Mutational analysis of a minibinder against a bacterial AAA domain-containing protein

The target was an AAA domain-containing protein from bacteria, with the sequence: MVKTIAIVNQKGEVGKTTISAILLSFLPKKNLKVLGVDVDPQANLSIIFLKNLPDNSTSYDLLLGKDIQPLKLKDFDLVFSNLKLAKIEQELSGVVAREYRLLKGLSKIRELYDVIIIDTPPSLSLLTLNSLFASDGIIVPTEAKFLGIVKLSNLWDILRGNKRIGNCSFYSTKHIIQDFT

The starting design was a 74-residue minibinder: MSEEYKKKKKLEKDLQKILKRYIKAMQSVNSSDEKIEKVITEMIKAANSGSLSEEIIEKLEKLIEKLEKLAKKN

Structure prediction before any mutation:
Amino acid sequence: MVKTIAIVNQKGEVGKTTISAILLSFLPKKNLKVLGVDVDPQANLSIIFLKNLPDNSTSYDLLLGKDIQPLKLKDFDLVFSNLKLAKIEQELSGVVAREYRLLKGLSKIRELYDVIIIDTPPSLSLLTLNSLFASDGIIVPTEAKFLGIVKLSNLWDILRGNKRIGNCSFYSTKHIIQDFT
Amino acid sequence: MSEEYKKKKKLEKDLQKILKRYIKAMQSVNSSDEKIEKVITEMIKAANSGSLSEEIIEKLEKLIEKLEKLAKKN
């Protein structure tokens, strides 16, 4: 079963995108099929891998419910972001269960992958909620506090030779979501 | 534009260059080994040790140099 992990940083620190990029290139060396999903309108993760960001098959399109094909890179696949994503709250105005759009979109393709890494925006927003609801767990690179419960024993086992990945903690999103709803 | 803003932007560009070097080095690695995983662990620790600074960039540059050497032998 696929494991979906959101990389979350509440203060907009650099560690979020750095951890995402490191994991996306490292995990395939453990014979895992890996998908990255950039859910930050600033697209800092996407820019690392591609100079000219695509207009189609982006995280914006995914959240709107369009069928998308992740871009195939050498070692992993990536769903790119761009600035259109900043408009997603307007586009989803009035949509029922709009916090579940990313989960629904990913359900169509997630069986192709062993691990999905979601790079989230630094703010608490609809995009962050969508990322949490789509995730089985989170990594908080700079958080010594308090965010959730790890459900991802298999991913944690993969990283267990590096249990202290820069003081990161794994948290399960099920318990976080229950506490906030 | 403040001097603080300019310094932050330079550090962000330097980090971006380091990450692009990391990605390229990892493309030549067929499978990770203990030495490569140890270097990657130290890179994560450095990136997560505080706010982005020249000290963090210098540490990451040393680590990426080590990774590049290991990747060539792999």
């Amino acid at each position: 079963m696929v494991k979906t992990i959101a990389i979350v940083n509440q203060k907009g620190e650099v560690g979020k995108t750095t951890i995402s990029a490191i994991l996306l290139s490292f995990l395939p060396k453990k014979n895992l099929k890996v998908l990255g999903v950039d859910v930050d309108p600033q697209a800092n993760l996407s820019i690392i891998f591609l100079k000219n960001l695509p207009d189609n098959s982006t995280s914006y399109d995914l959240l709107l419910g369009k069928d998308i094909q992740p871009l195939k890179l050498k070692d992993f696949d990536l769903v790119f972001s761009n600035l259109k994503l900043a408009k997603i709250e307007q586009e989803l105005s009035g949509v029922v269960a709009r916090e579940y759009r990313l989960l629904k979109g990913l359900s169509k393709i997630r069986e192709l992958y062993d691990v999905i890494i979601i790079d989230t925006p630094p703010s608490l927003s609809l995009l962050t909620l969508n990322s949490l609801f789509a995730s089985d767990g989170i990594i908080v690179p700079t958080e010594a506090k308090f965010l959730g419960i790890v459900k991802l024993s298999n991913l944690w086992d993969i990283l267990r030779g590096n249990k202290r990945i820069g003081n990161c903690s794994f948290y399960s999103t099920k318990h976080i979501i229950q506490d906030f709803t | 534009m403040s001097e603080e803003y300019k310094k932050k932007k330079k550090l962000e560009k330097d980090l971006q260059k380091i990450l692009k070097r990391y990605i390229k080095a990892m493309q030549s690695v067929n499978s990770s080994d203990e030495k490569i995983e140890k270097v990657i662990t130290e890179m994560i620790k450095a990136a997560n040790s505080g706010s982005l600074s020249e000290e963090i960039i210098e540490k990451l540059e040393k680590l990426i140099e080590k990774l590049e050497k290991l990747a060539k032998k792999n």

All structures and binding changes reported here were computed predictions rather than measurements.

Mutant L19I+I40L had a predicted outcome of a large loss of affinity relative to the starting sequence, which served as the working design. In helix 1 of the binder, L19 had rested against target T18, A21 and I48, whereas isoleucine reached only I48. In helix 2, the new L40 kept the contact with target F26 and added target I22 and L152. The binder shifted, and its M26 came away from target F26. Altered branching may have spoiled the fit, but neither mutation could be singled out.

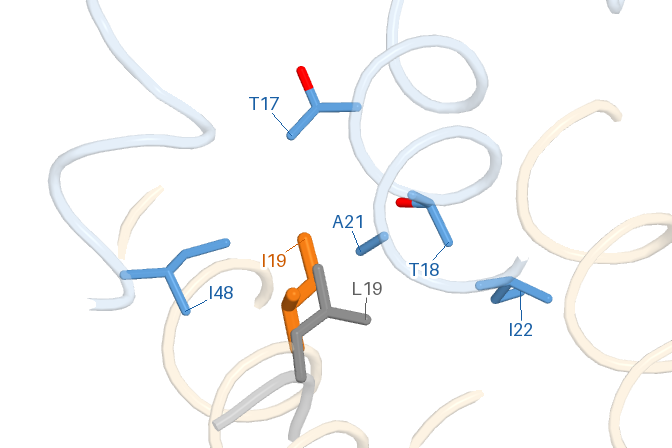
L19I is shown with target T18, A21 and I48, with the old side chain in gray, the new one in orange and target residues in blue. Each close-up shows one of several predicted models, with close polar atoms joined by dashes; the text goes by what most predictions agree on, which may be fewer bonds.

The reading for L19W was a probable large loss in predicted affinity. No reliable bound arrangement was found for this mutant. The indole ring was presumably too bulky for the space that leucine had occupied among target T18, A21 and I48.

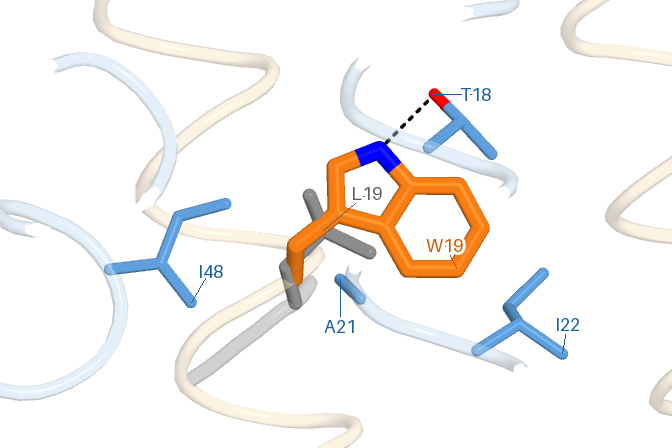
L19W is shown with target T18, A21, I22 and I48.

The S32N+K45R mutant's predicted affinity seemed lower than that of the working design. S32, in the loop between the binder's first two helices, had grazed target F26, K29 and K30, while asparagine grazed only K29. Position 45 in helix 2 made no lasting contact as either lysine or arginine. These small differences did not clearly explain the loss.

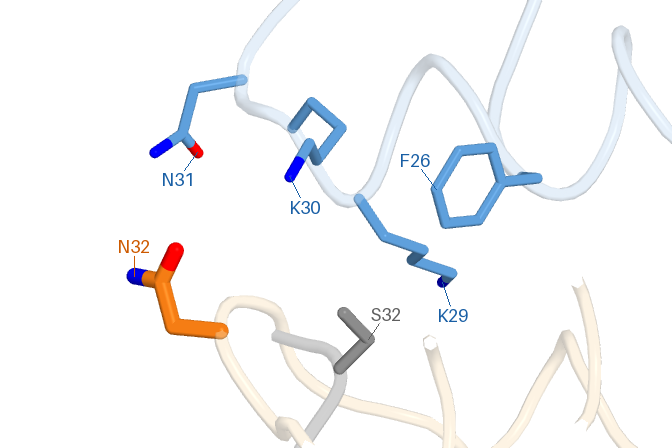
S32N is shown with target F26, K29, K30 and N31.

For E37D+A47N, the predicted outcome was a large loss of affinity, and the binder could not be placed with confidence. Both positions lay in helix 2, where E37 had leaned on target F26 and formed a salt bridge with target K30, and A47 had sat against target T18. Aspartate shortened the acidic side chain, while asparagine put a larger, polar group where a methyl had fitted. This mutant alone could not show which mattered.

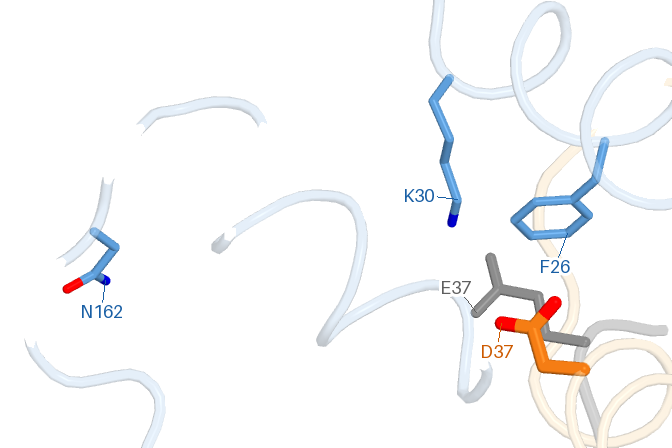
E37D is shown with target F26, K30 and N162.

The calculation for L19I+I44Y pointed to a large loss in affinity, again without a dependable complex. Binder I44 in helix 2 had met target I19 and I22, an aliphatic patch that may have been too confined for tyrosine. However, L19I had already appeared in a much weaker mutant and could have accounted for the result itself.

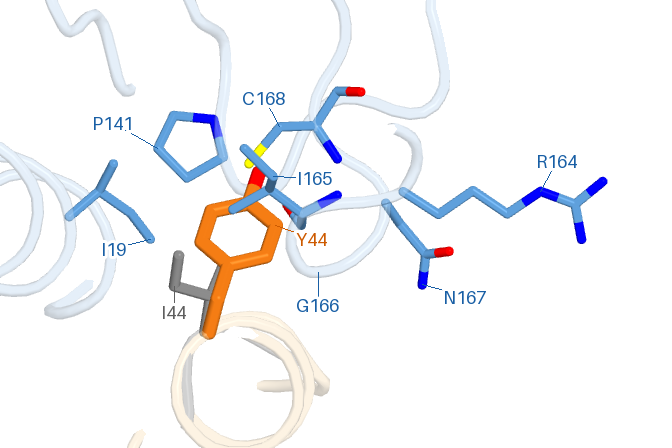
I44Y is shown laid onto the earlier design's pose, with target I19, P141, R164 and I165.

Compared with the working design, E37Q appeared to have much lower predicted affinity, and its position on the target was unresolved. Glutamine is close to glutamate in size but carries no charge, so it could not form the salt bridge with target K30. The result suggested that this charge pair helped to anchor the binder.

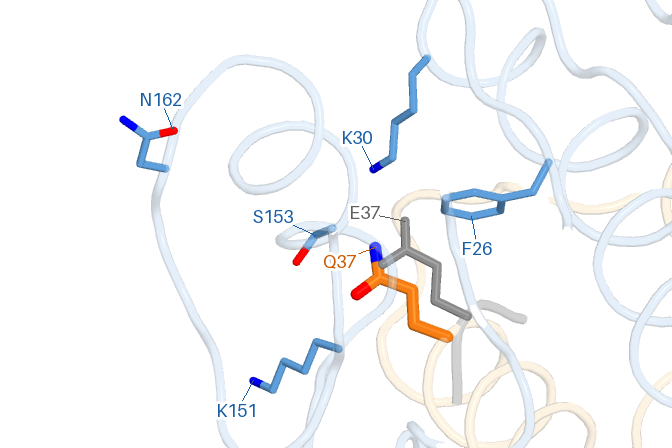
E37Q is shown with target F26, K30 and K151.

Mutant E37D+S51K gave a predicted gain of affinity and became the working design. D37 preserved both the contact with target F26 and the salt bridge with target K30. Binder loop residue S51 had made no consistent contact, whereas lysine brushed the oppositely charged target E13. A backbone-to-backbone hydrogen bond also appeared between binder S32 and target K29. The contributions of the two mutations were not separated here, but the tolerance of aspartate made A47N the likelier cause of the earlier E37D+A47N loss.

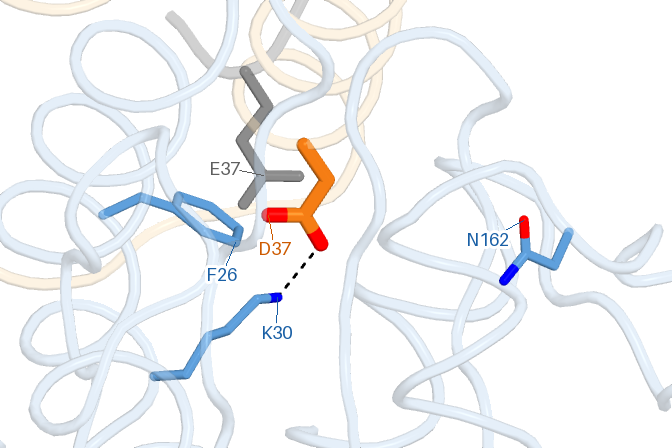
E37D is shown with target F26, K30 and N162.

The reading for L15M+Y22K was a probable large drop in predicted affinity, with no credible docked structure. In helix 1, L15 had only skimmed target V14 and T18. Binder Y22 had been more deeply engaged, lying against target I22 and S25 and hydrogen bonding to the backbone of I22. Loss of its ring and hydroxyl was the more plausible cause, although L15M was not tested alone.

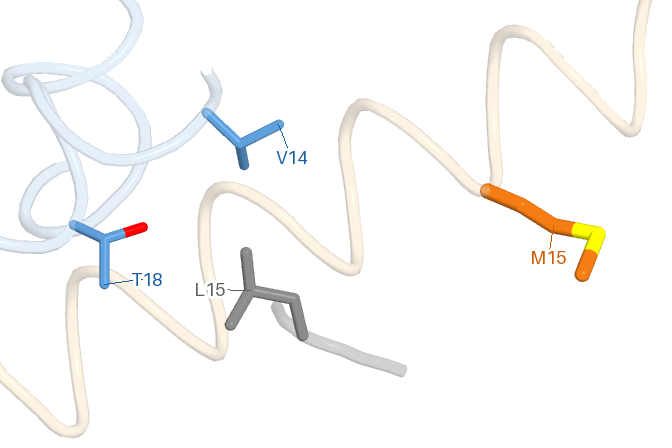
L15M is shown laid onto the earlier design's pose, with target V14 and T18.

The D37E mutant seemingly had lower modelled affinity than the working design. Glutamate retained the contact with target F26 and the salt bridge with target K30, and it also lay against K30, so lost contacts did not explain the decline. Because K51 remained in place, this reversal isolated a benefit of aspartate. The shorter side chain may have held the same charge pair with less flexibility.

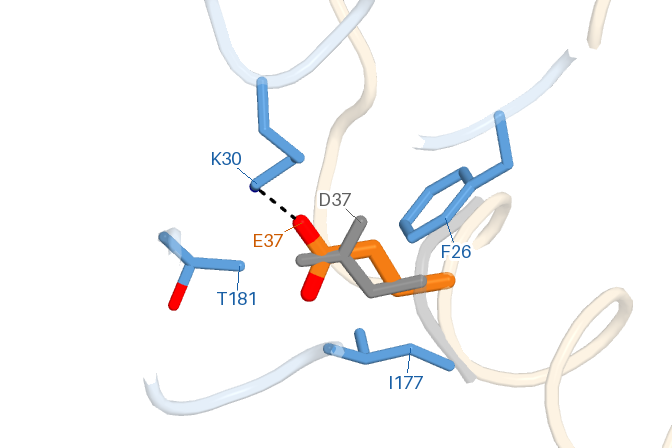
D37E is shown with target F26 and K30.

For Y22R, the predicted outcome was a large loss of affinity, and no binding mode was well supported. Arginine can donate hydrogen bonds, but it evidently did not substitute for tyrosine against target I22 and S25. Together with the mutant containing Y22K, this suggested that a flexible, positively charged side chain was poorly suited to a site that had held an aromatic ring.

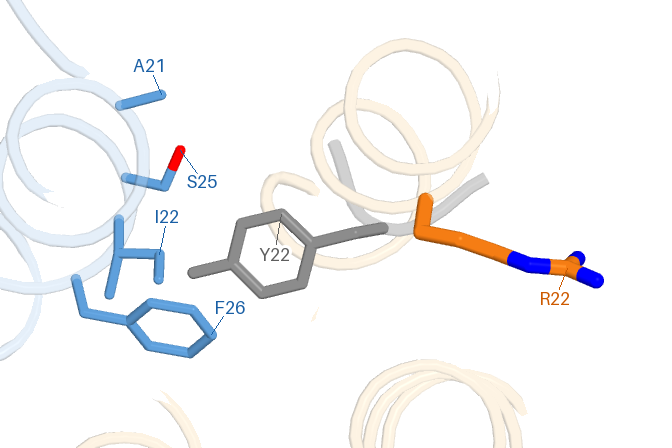
Y22R is shown with target A21, I22, S25 and F26.

The computed result for L19S was most likely a large loss in affinity. In the working design, binder L19 touched target T18, while serine touched target I48 instead. Elsewhere, binder S32 lost its contact with target F26 and its backbone hydrogen bond with target K29, and binder I44 left target I19. With the tryptophan and isoleucine mutants, this implied that leucine's particular size and shape helped to seat the whole binder.

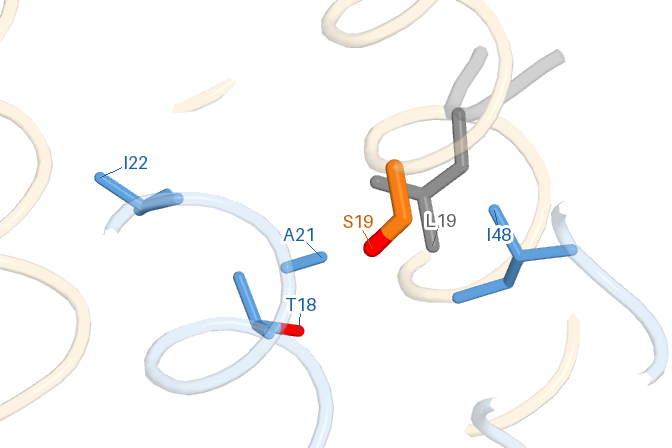
L19S is shown with target T18, A21, I22 and I48.

The M26F+L52M mutant's predicted affinity appeared far lower than that of the working design, and its placement was uncertain. Binder M26, near the end of helix 1, had fitted against target S25 and F26, with its backbone hydrogen bonded to target K29. Binder loop residue L52 had touched target V14. A rigid ring may have fitted less well than flexible methionine at position 26, but both mutations altered contacting residues and either could have been responsible.

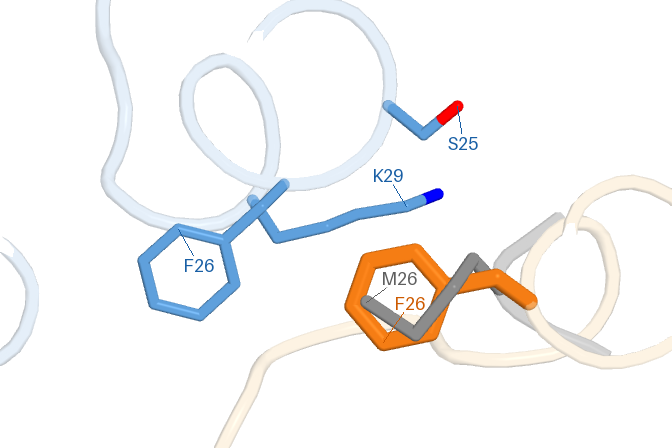
M26F is shown with target S25, F26 and K29.

Mutant N48A produced a predicted gain of affinity and was carried forward as the working design. Binder N48, at the end of helix 2, had contacted target P141 and T142 and hydrogen bonded to the backbone of T142. Alanine kept only the P141 contact, but neighbouring binder A47 now reached target I19. The smaller, helix-favoring residue may have let the helix settle against this nonpolar surface. The hydrogen bond was apparently dispensable, perhaps because it had not repaid the cost of removing water from the amide.

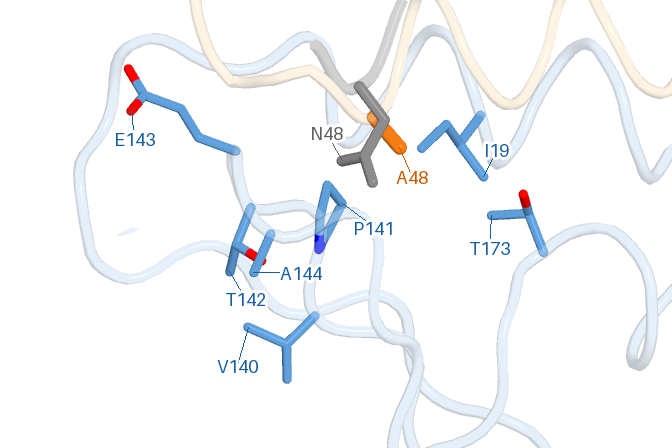
N48A is shown with target I19, P141, T142 and E143.

The reading for M26Y+A48Q was a probable large loss in predicted affinity. Binder Y26 still met target S25, F26 and K29 but lacked the backbone hydrogen bond to K29. Binder Q48 kept target P141 and hydrogen bonded to target T173. Binder Q16 also gained a hydrogen bond to target N44, and binder L19 reached target T17 and I48. Against this, binder Y22 lost its hydrogen bond to the target I22 backbone, binder V29 no longer lay against target K29, and binder S32 left target F26. One or both larger side chains seemed to have traded established contacts for less useful ones.

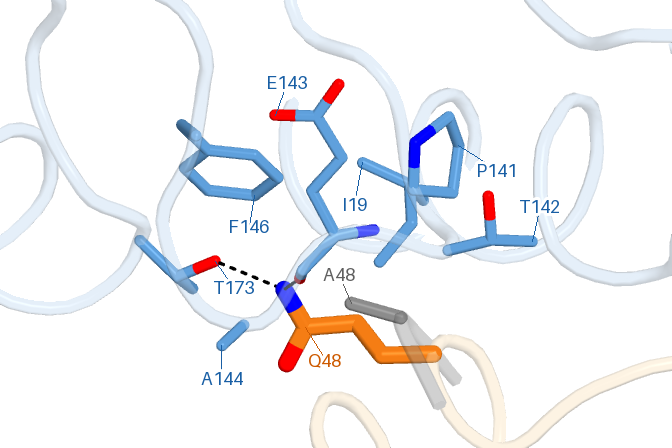
A48Q is shown with target P141, T142 and T173.

Relative to the working design, N30Y+S32L seemed to have much lower predicted affinity, and no trustworthy complex emerged. Binder N30 had only just reached target K29, but S32 had nestled against target F26, K29 and K30 and shared a backbone hydrogen bond with K29. Bulky side chains may have crowded or reshaped this binder loop. That agreed with the earlier loss involving S32N, although position 32 was never changed alone.

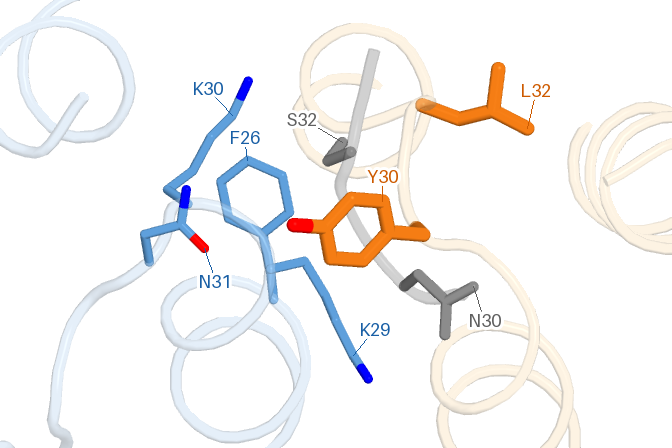
S32L and N30Y are shown laid onto the earlier design's pose, with target F26, K29 and K30.

For K45Y+A48V, the predicted outcome was a large loss of affinity. Binder position 45 again made no persistent contact. Valine at position 48 met target I19 instead of P141, and binder A47 lost its own contact with I19. The branched side chain may have displaced its neighbour and undone the fit gained with alanine, although an indirect effect of K45Y could not be excluded.

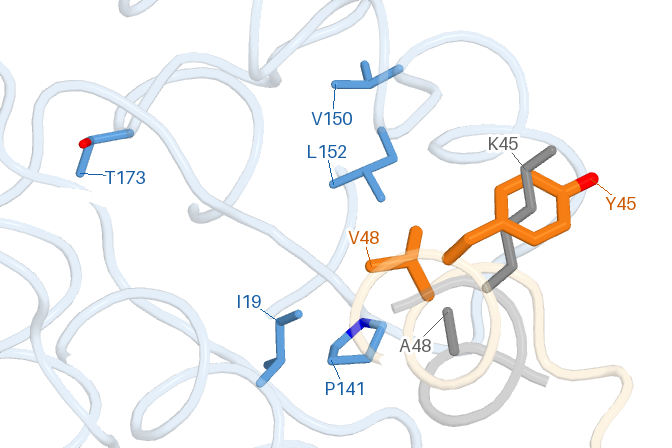
A48V and K45Y are shown with target I19, P141 and T173.

The calculation for I44L indicated probably no real difference in affinity, and the mutation was not retained. Binder I44 had contacted target I22, while leucine spread across target I19, I22 and L23. This hydrophobic patch appeared to accept either isomer, and the broader contact brought no predicted advantage.

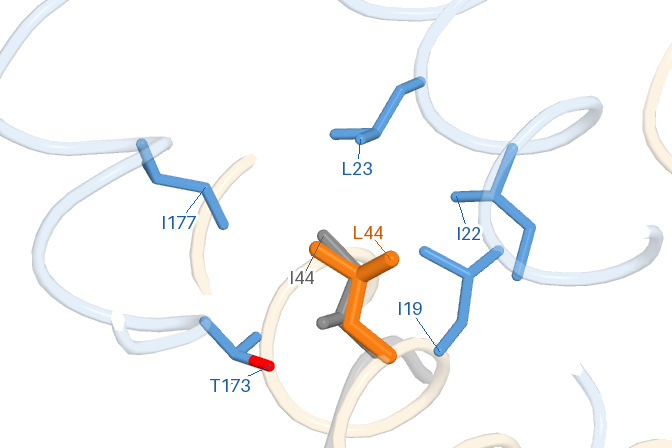
I44L is shown with target I19, I22 and L23.

The best design overall carried E37D+N48A+S51K. It had a confidently modelled interface and much higher predicted affinity than the starting design, and its sequence was: MSEEYKKKKKLEKDLQKILKRYIKAMQSVNSSDEKIDKVITEMIKAAASGKLSEEIIEKLEKLIEKLEKLAKKN

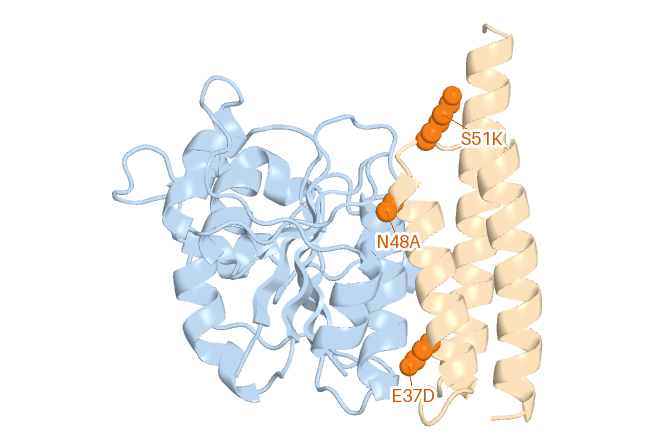
The final complex is shown with the target in pale blue, the binder in pale orange and the side chains of E37D, N48A and S51K as orange spheres.

Overall, the predictions favored a binder that closely fitted the target helix running from T18 to K30. In binder helix 1, they favored leucine at 19 against target T18, tyrosine at 22 against target I22 and S25 with a hydrogen bond to the I22 backbone, and methionine at 26 against target S25, F26 and K29. Binder I23 and Q27 extended this surface to target F49 and K74, respectively. In the following loop, binder V29 and the small S32 supplied backbone hydrogen bonds to target K29.

In helix 2, the predictions favored an acid at 37 to pair with target K30, with aspartate preferred to glutamate. Nonpolar binder I40, M43 and I44 covered target F26 and I22, and leucine served about as well at 44. Alanines at 47 and 48 suited the surface formed by target T18, I19 and P141. Binder K51 was retained, but its own contribution was not established.

The predictions argued most directly against removing the charge at binder position 37, making 19 much larger or small and polar, and replacing Y22 with a basic residue. Paired mutations also cautioned, less conclusively, against isoleucine at 19, aromatic rings at 26 and 44, and larger side chains at 32, 47 and 48. Additional contacts or hydrogen bonds did not by themselves signal higher predicted affinity.